Biochemist: We're discussing a small designed binder against a PqqD family protein from Chitinophagaceae.
Target sequence: MSYQFNAKDVLVTQLGEEGVAFNSATNEYFSLNETSYKILKGIENNTPVEDIIQQLEAEYDISTEECSQAVHNIIRTFIEKKLVVEA
Starting binder sequence: MKAEELLKIVLKMAKNNEEILKDLGLGDEFINVIERAFEGGEEEVLEYAKNKYKYYKKKGEEKYAKFYKILLKILMALMYANGRSFQEIQ
Nothing here was tested at the bench; the structures and the binding effects are all computational predictions. Round one is Leu72→Ser + Lys73→Leu + Phe86→Tyr. In the starting model, the binder's Leu72 sits against the target's Leu11 and Phe22, Lys73 lies along Thr13, and Phe86 covers Val20, Tyr29, Phe30 and Ser31. Does the trio sacrifice binding strength?

Structural biologist: Yes, predicted strength is sacrificed, and heavily. The model no longer settles on a reliable placement, so there are no new contacts to read. A polar serine is probably a poor partner for Leu11 and Phe22, but three mutations arrived together and none can be blamed alone.

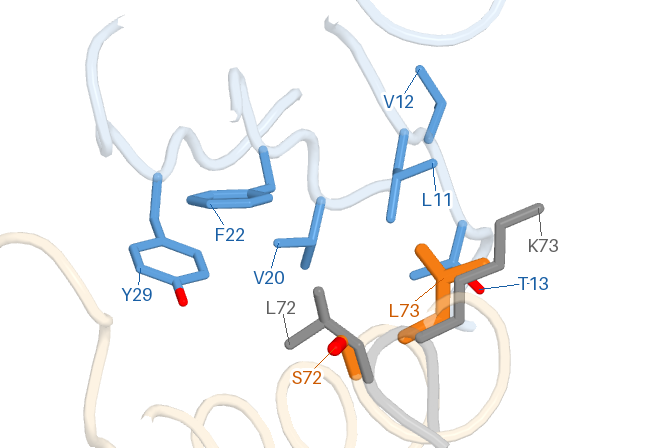
Close-up of Leu72→Ser and Lys73→Leu, the variant laid onto the earlier design's pose, with old side chains gray, new ones orange and target residues Leu11, Val12, Thr13, Val20, Phe22 and Tyr29 blue. In every panel, a dashed line is a polar contact in that particular model; the text follows the consensus of the predictions, so the two can differ.

Biochemist: Back to the starting design, then. Arg84→Phe is in a loop near the binder's end, where the arginine has no lasting contact with the target. Is predicted binding increased, decreased or unchanged?

Structural biologist: Unchanged, as far as the prediction can tell. Phe84 finds no steady partner either, which probably explains why the swap matters so little. The working design stays as it was.

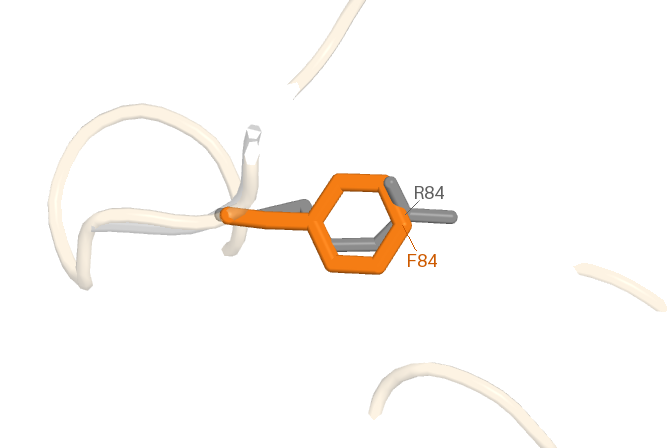
Close-up of Arg84→Phe, with no target residue near enough to be drawn.

Biochemist: Leu72→Val now, by itself. The leucine, on helix 4, touches Leu11 and Phe22. Should we consider this variant a downgrade?

Structural biologist: Yes, a predicted downgrade. The binder settles into a different pose, where Val72 meets the target's Leu15 instead. Valine is also nonpolar but smaller, so it may fill the space beside Leu11 and Phe22 less well.

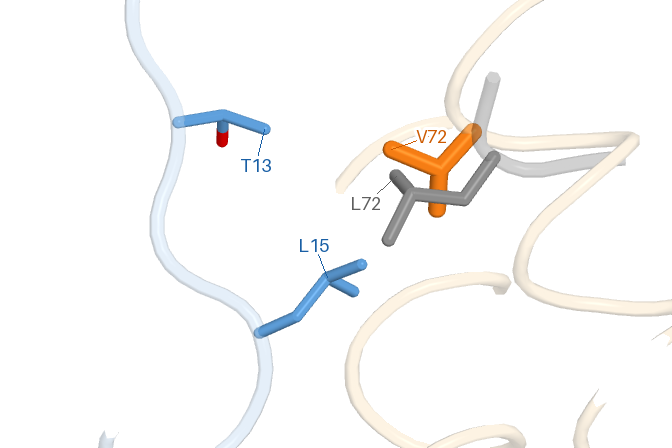
Close-up of Leu72→Val, the old binder laid onto the new pose, with target residues Thr13 and Leu15.

Biochemist: The next round is Leu46→Ile + Tyr53→Phe + Lys69→Arg. Leu46 touches the target's Tyr29, while Tyr53 and Lys69 both rest on Leu11. A gain or a loss?

Structural biologist: A loss, and a large one by prediction. Ile46 only grazes Tyr29 and Phe53 has no steady partner, though Arg69 keeps Leu11. Met76 picks up new neighbors, but Lys54 and Lys57 lose their hydrogen bonds to the target's backbone. Those losses may contribute; the round can't say which mutation causes them.

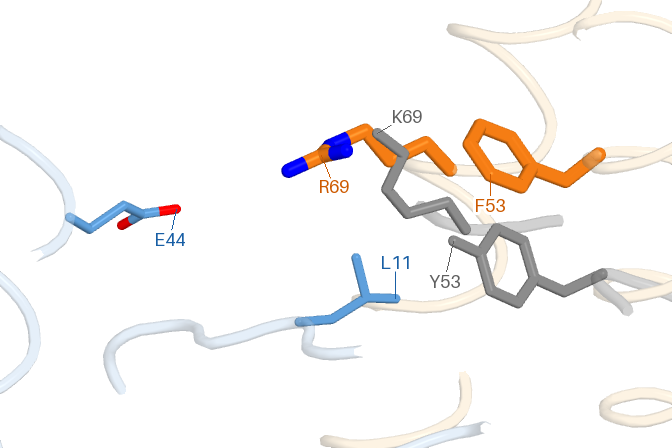
Close-up of Tyr53→Phe and Lys69→Arg, with target residues Leu11 and Glu44.

Biochemist: Ala77→Ser sits mid-helix 4, where the alanine lightly brushes Thr13, Gln14 and Leu15. Where does the variant stand relative to the working design?

Structural biologist: Behind it, in the predicted ranking. Ser77 makes equally light contact with Thr13, Leu15 and Val20. Around it, Leu72 loses Phe22 and Ala81 loses Leu15, despite a few new contacts elsewhere. A polar group probably gains little beside Leu15 and Val20.

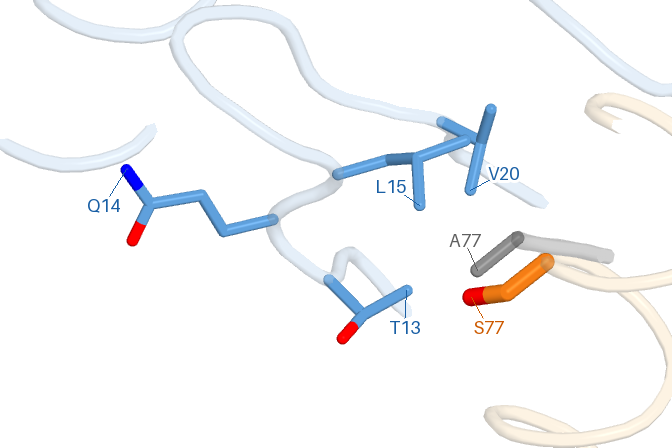
Close-up of Ala77→Ser, with target residues Thr13, Gln14, Leu15 and Val20.

Biochemist: What about a large nonpolar group at the same place, Ala77→Phe? Choose one label: beneficial, detrimental or neutral.

Structural biologist: Detrimental, with a large predicted drop. Phe77 does press against Leu15, but Ile9 gives up that same residue, Leu72 loses Phe22, and Tyr80 loses its hydrogen bond to Glu18. The likely problem is size: the ring seems to displace its neighbors.

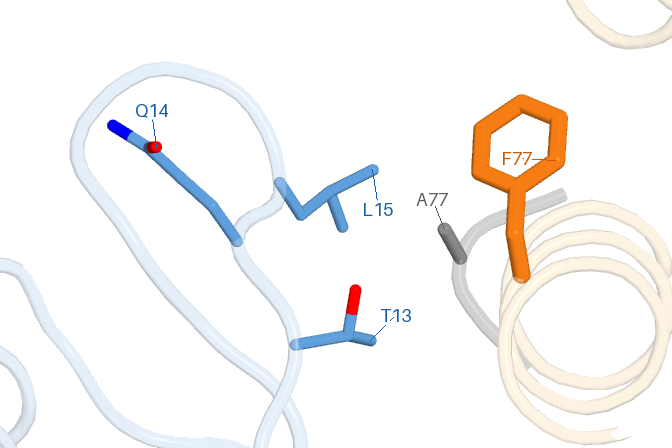
Close-up of Ala77→Phe, with target residues Thr13, Gln14 and Leu15.

Biochemist: Lys73→Leu + Ile89→Leu + Gln90→Glu is next. Lys73 touches Thr13 and Gln90 touches Ile74. Ile89, in the binder's short strand, nestles among Phe30, Leu32, Thr77 and Phe78, and its backbone bonds to Ser31 and Ser36. Does this sacrifice binding strength?

Structural biologist: Yes, and severely, according to the prediction. Again there is no dependable placement, hence no new contacts to interpret. Disturbing the well-buried Ile89 may matter, but the three changes can't be separated.

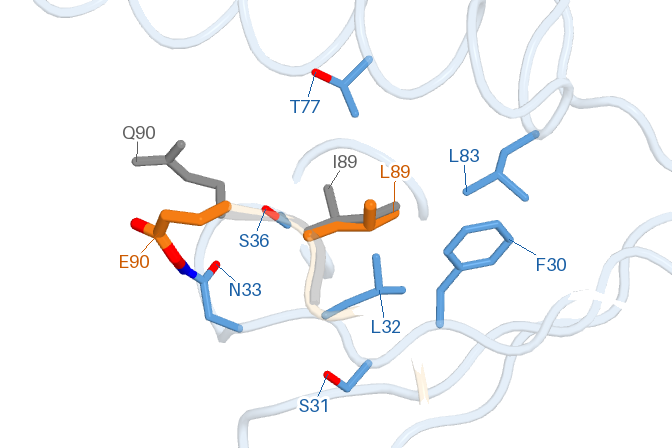
Close-up of Ile89→Leu and Gln90→Glu, with target residues Phe30, Ser31, Leu32, Asn33, Ser36, Thr77 and Leu83.

Biochemist: Now Lys50→Tyr + Tyr53→His + Met76→Leu. Lys50 lies on Phe22, Tyr53 on Leu11, and Met76 reaches Thr13, Val20, Phe22 and Tyr29. Increased, decreased or unchanged?

Structural biologist: Decreased, by prediction. The pose shifts: Tyr50 moves to Ser24, with a hydrogen bond, His53 touches nothing steadily, and Leu76 keeps all its partners but Thr13. Lys54 and Lys57 also lose their backbone hydrogen bonds. One new bond probably doesn't repay those losses, whichever mutation is responsible.

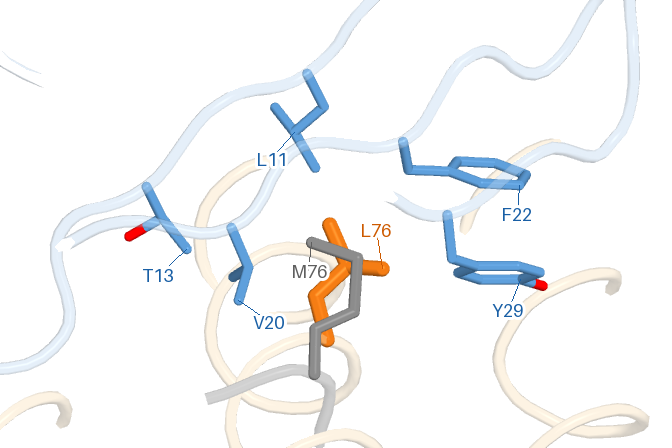
Close-up of Met76→Leu, with target residues Leu11, Thr13, Val20, Phe22 and Tyr29.

Biochemist: Lys57→Asn, on helix 3, changes a side chain that hydrogen-bonds to the backbone of the target's Lys8. Is this variant a downgrade?

Structural biologist: Yes, a downgrade in the predictions. Asn57 has no steady contact, and Tyr53 also comes away from Leu11. Asparagine is shorter than lysine, so it probably can't reach that backbone.

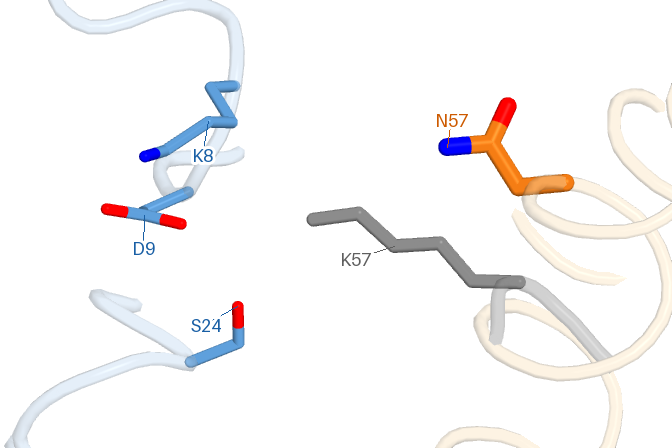
Close-up of Lys57→Asn, with target residues Lys8, Asp9 and Ser24.

Biochemist: Back to position 77, with a charge this time: Ala77→Asp, in place of the alanine that brushes Thr13, Gln14 and Leu15. Gain or loss?

Structural biologist: A loss, predicted to be large. The model can't place this variant reliably, so there are no contacts to describe. A negative charge next to Leu15 is a likely culprit.

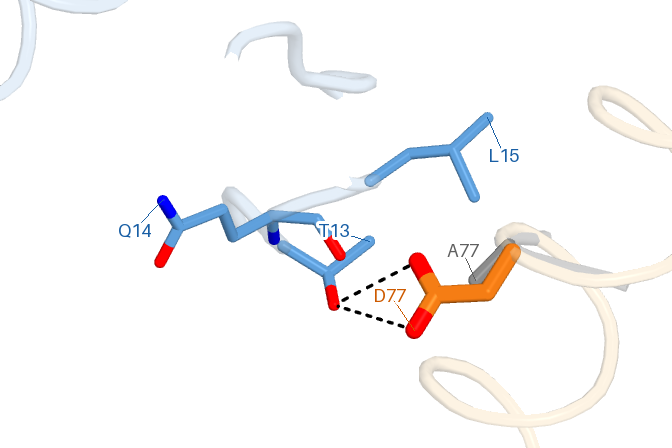
Close-up of Ala77→Asp, with target residues Thr13, Gln14 and Leu15.

Biochemist: Glu88→Tyr is in the binder's strand, where the glutamate just skims Ser31. Where does it stand against the working design?

Structural biologist: Behind, in the computed ranking, even though Tyr88 lies against both Ser31 and Asn33 and Lys54 gains Ser24. The contacts don't explain the drop.

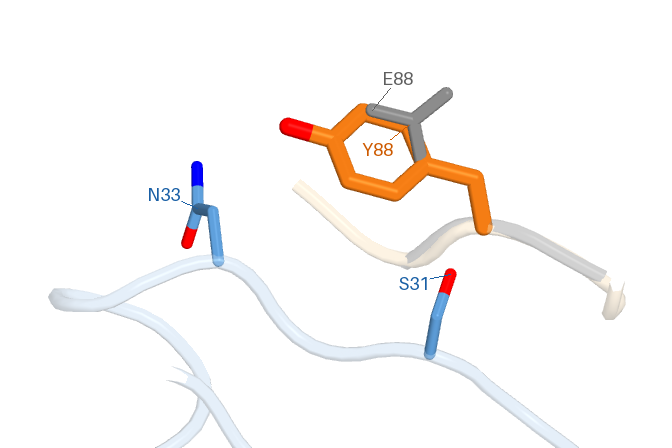
Close-up of Glu88→Tyr, with target residues Ser31 and Asn33.

Biochemist: Lys50→Met, then, alone. The lysine lies against Phe22. Beneficial, detrimental or neutral?

Structural biologist: Beneficial, by prediction. Met50 touches Leu11, Phe22 and Ser24, and Lys54 now forms a salt bridge with the target's Asp9 and a hydrogen bond to Ser24. Leu72 does lose Phe22. An uncharged, nonpolar side chain probably suits Phe22 and Leu11 better than lysine does. Met50 is carried forward.

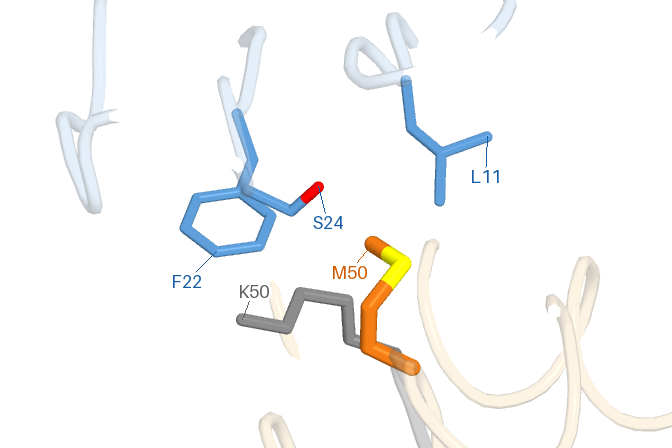
Close-up of Lys50→Met, the old binder laid onto the new pose, with target residues Leu11, Phe22 and Ser24.

Biochemist: On top of Met50 comes Leu46→Ala + Lys57→Arg + Arg84→Phe. In this pose Leu46 touches Phe22 and Tyr29, Lys57 hydrogen-bonds to Ala7's backbone, and Arg84 now rests on Tyr29. Does the set sacrifice strength?

Structural biologist: No, predicted strength improves. Ala46 keeps only faint contact, Phe84 stays on Tyr29, and Arg57 hydrogen-bonds to the backbone of both Ala7 and Lys8. Leu72 regains Phe22. Arginine's extra hydrogen-bonding capacity may help, but the gain belongs to the set. All three join the working design.

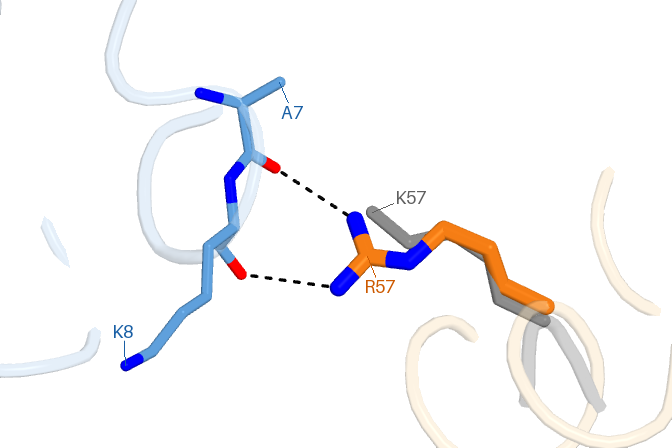
Close-up of Lys57→Arg, with target residues Ala7 and Lys8.

Biochemist: Met13→Arg + Lys73→Gln + Met79→Gln now. Met13 skims Thr13, Gln14 and Leu15, Lys73 touches Leu11 and Thr13, and Met79 covers Tyr29. Increased, decreased or unchanged?

Structural biologist: Decreased, and by a wide predicted margin. Yet all three newcomers form hydrogen bonds: Arg13 to Thr13 and Gln14, Gln73 to Val12's backbone, Gln79 to Tyr29. The contacts don't account for the result, and the mutations can't be told apart.

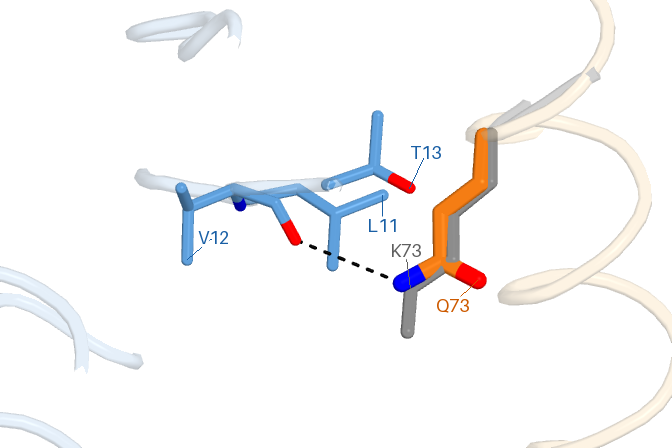
Close-up of Lys73→Gln, with target residues Leu11, Val12 and Thr13.

Biochemist: Lys54→Phe replaces the lysine that pairs with Asp9 and hydrogen-bonds to Ser24. A downgrade?

Structural biologist: Yes, a steep one in the predictions. Phe54 still lies against Asp9 and Ser24, but it can't form the salt bridge. Leaving Asp9's charge unanswered is the probable cost.

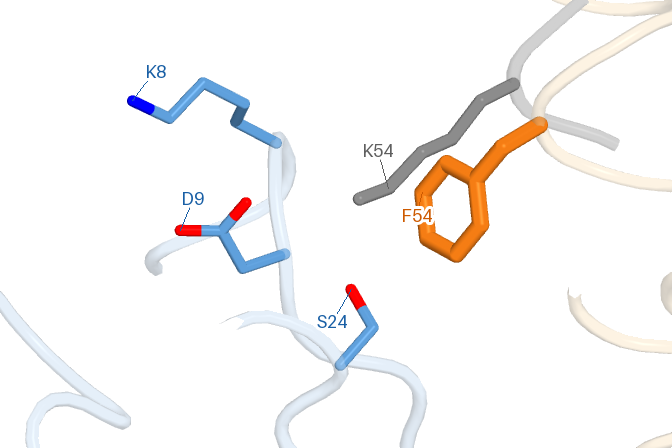
Close-up of Lys54→Phe, with target residues Lys8, Asp9 and Ser24.

Biochemist: Next, Tyr80→Trp + Phe86→Arg + Gln87→Trp. Tyr80 touches Leu15 and Val20, and Phe86 covers Val20, Tyr29, Phe30 and Ser31. Gln87 hydrogen-bonds to Glu28, touches Phe30, and pairs through its backbone with Tyr29 and Ser31. Gain or loss?

Structural biologist: A loss, again predicted to be large. Both tryptophans keep their predecessors' contacts and add some. Arg86 keeps only a backbone hydrogen bond with Tyr29. Losing the aromatic cover there may hurt, though the round doesn't isolate it.

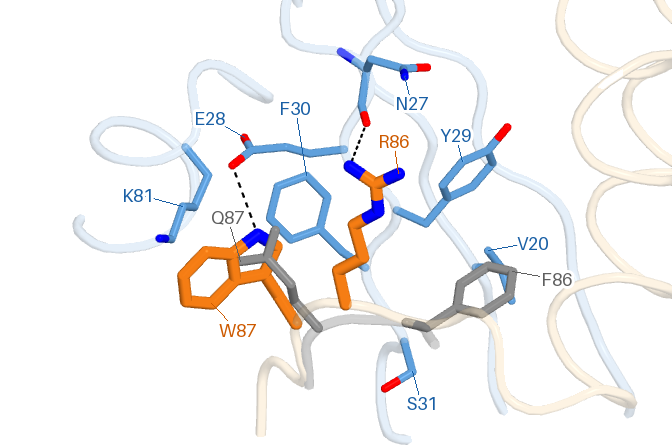
Close-up of Phe86→Arg and Gln87→Trp, with target residues Val20, Asn27, Glu28, Tyr29, Phe30, Ser31 and Lys81.

Biochemist: And Lys73→Phe, where the lysine touches Leu11 and Thr13? Where does that stand?

Structural biologist: Level with the working design, by prediction. Phe73 keeps both partners and adds Val12. The ring probably just replaces the contact made by lysine's carbon chain. It isn't carried forward.

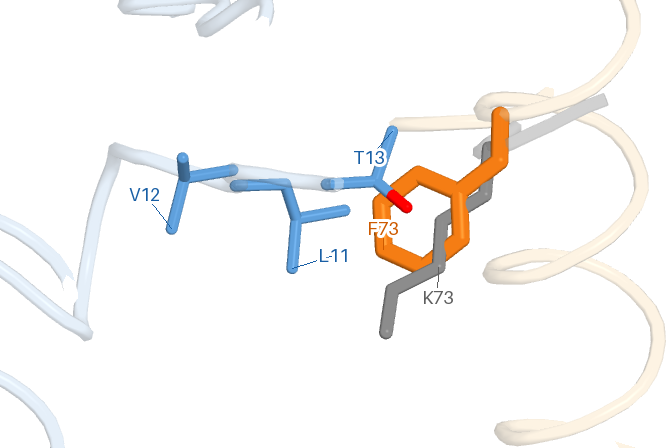
Close-up of Lys73→Phe, with target residues Leu11, Val12 and Thr13.

Biochemist: Which design is best overall?

Structural biologist: The one carrying Leu46→Ala + Lys50→Met + Lys57→Arg + Arg84→Phe, which is predicted to bind better than the start.
Final binder sequence: MKAEELLKIVLKMAKNNEEILKDLGLGDEFINVIERAFEGGEEEVAEYAMNKYKYYRKKGEEKYAKFYKILLKILMALMYANGFSFQEIQ

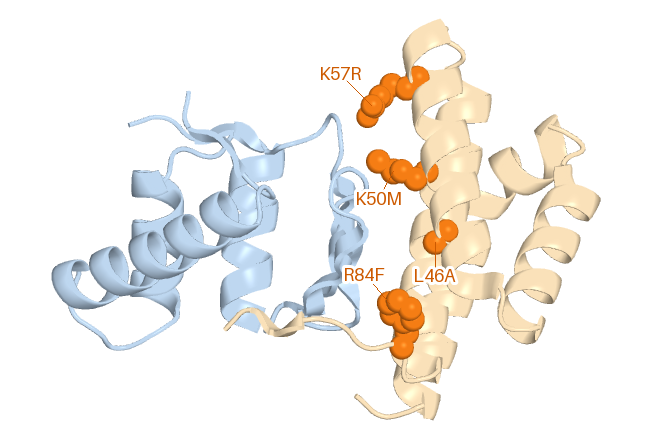
The whole final complex, target pale blue and binder pale orange, with the side chains that differ from the start as orange spheres.

Biochemist: So what does this target want from a binder?

Structural biologist: The predictions favor a nonpolar helix 4 face over the target's Leu11, Leu15, Val20 and Phe22. Leu72 should stay leucine, since even valine costs something. Position 77 should stay alanine: serine, phenylalanine and aspartate all rank lower. Position 73 accepts lysine or phenylalanine; leucine and glutamine appear only in losing groups, so they remain unsettled.

On helix 3, they favor methionine at 50 facing Phe22, and a positive charge at 54 for Asp9. Position 57 needs a long side chain that can hydrogen-bond to the backbone of Ala7 and Lys8; lysine or arginine serves, asparagine doesn't.

In the tail, Gln87 and Ile89 pair with the target's strand while Phe86 and Ile89 cover its nonpolar residues. Keeping them looks prudent, though they were only changed in groups. Glu88 is better left alone than made tyrosine. Above all, avoid bulk or charge at 77, and don't trade away Lys54's charge for more nonpolar surface.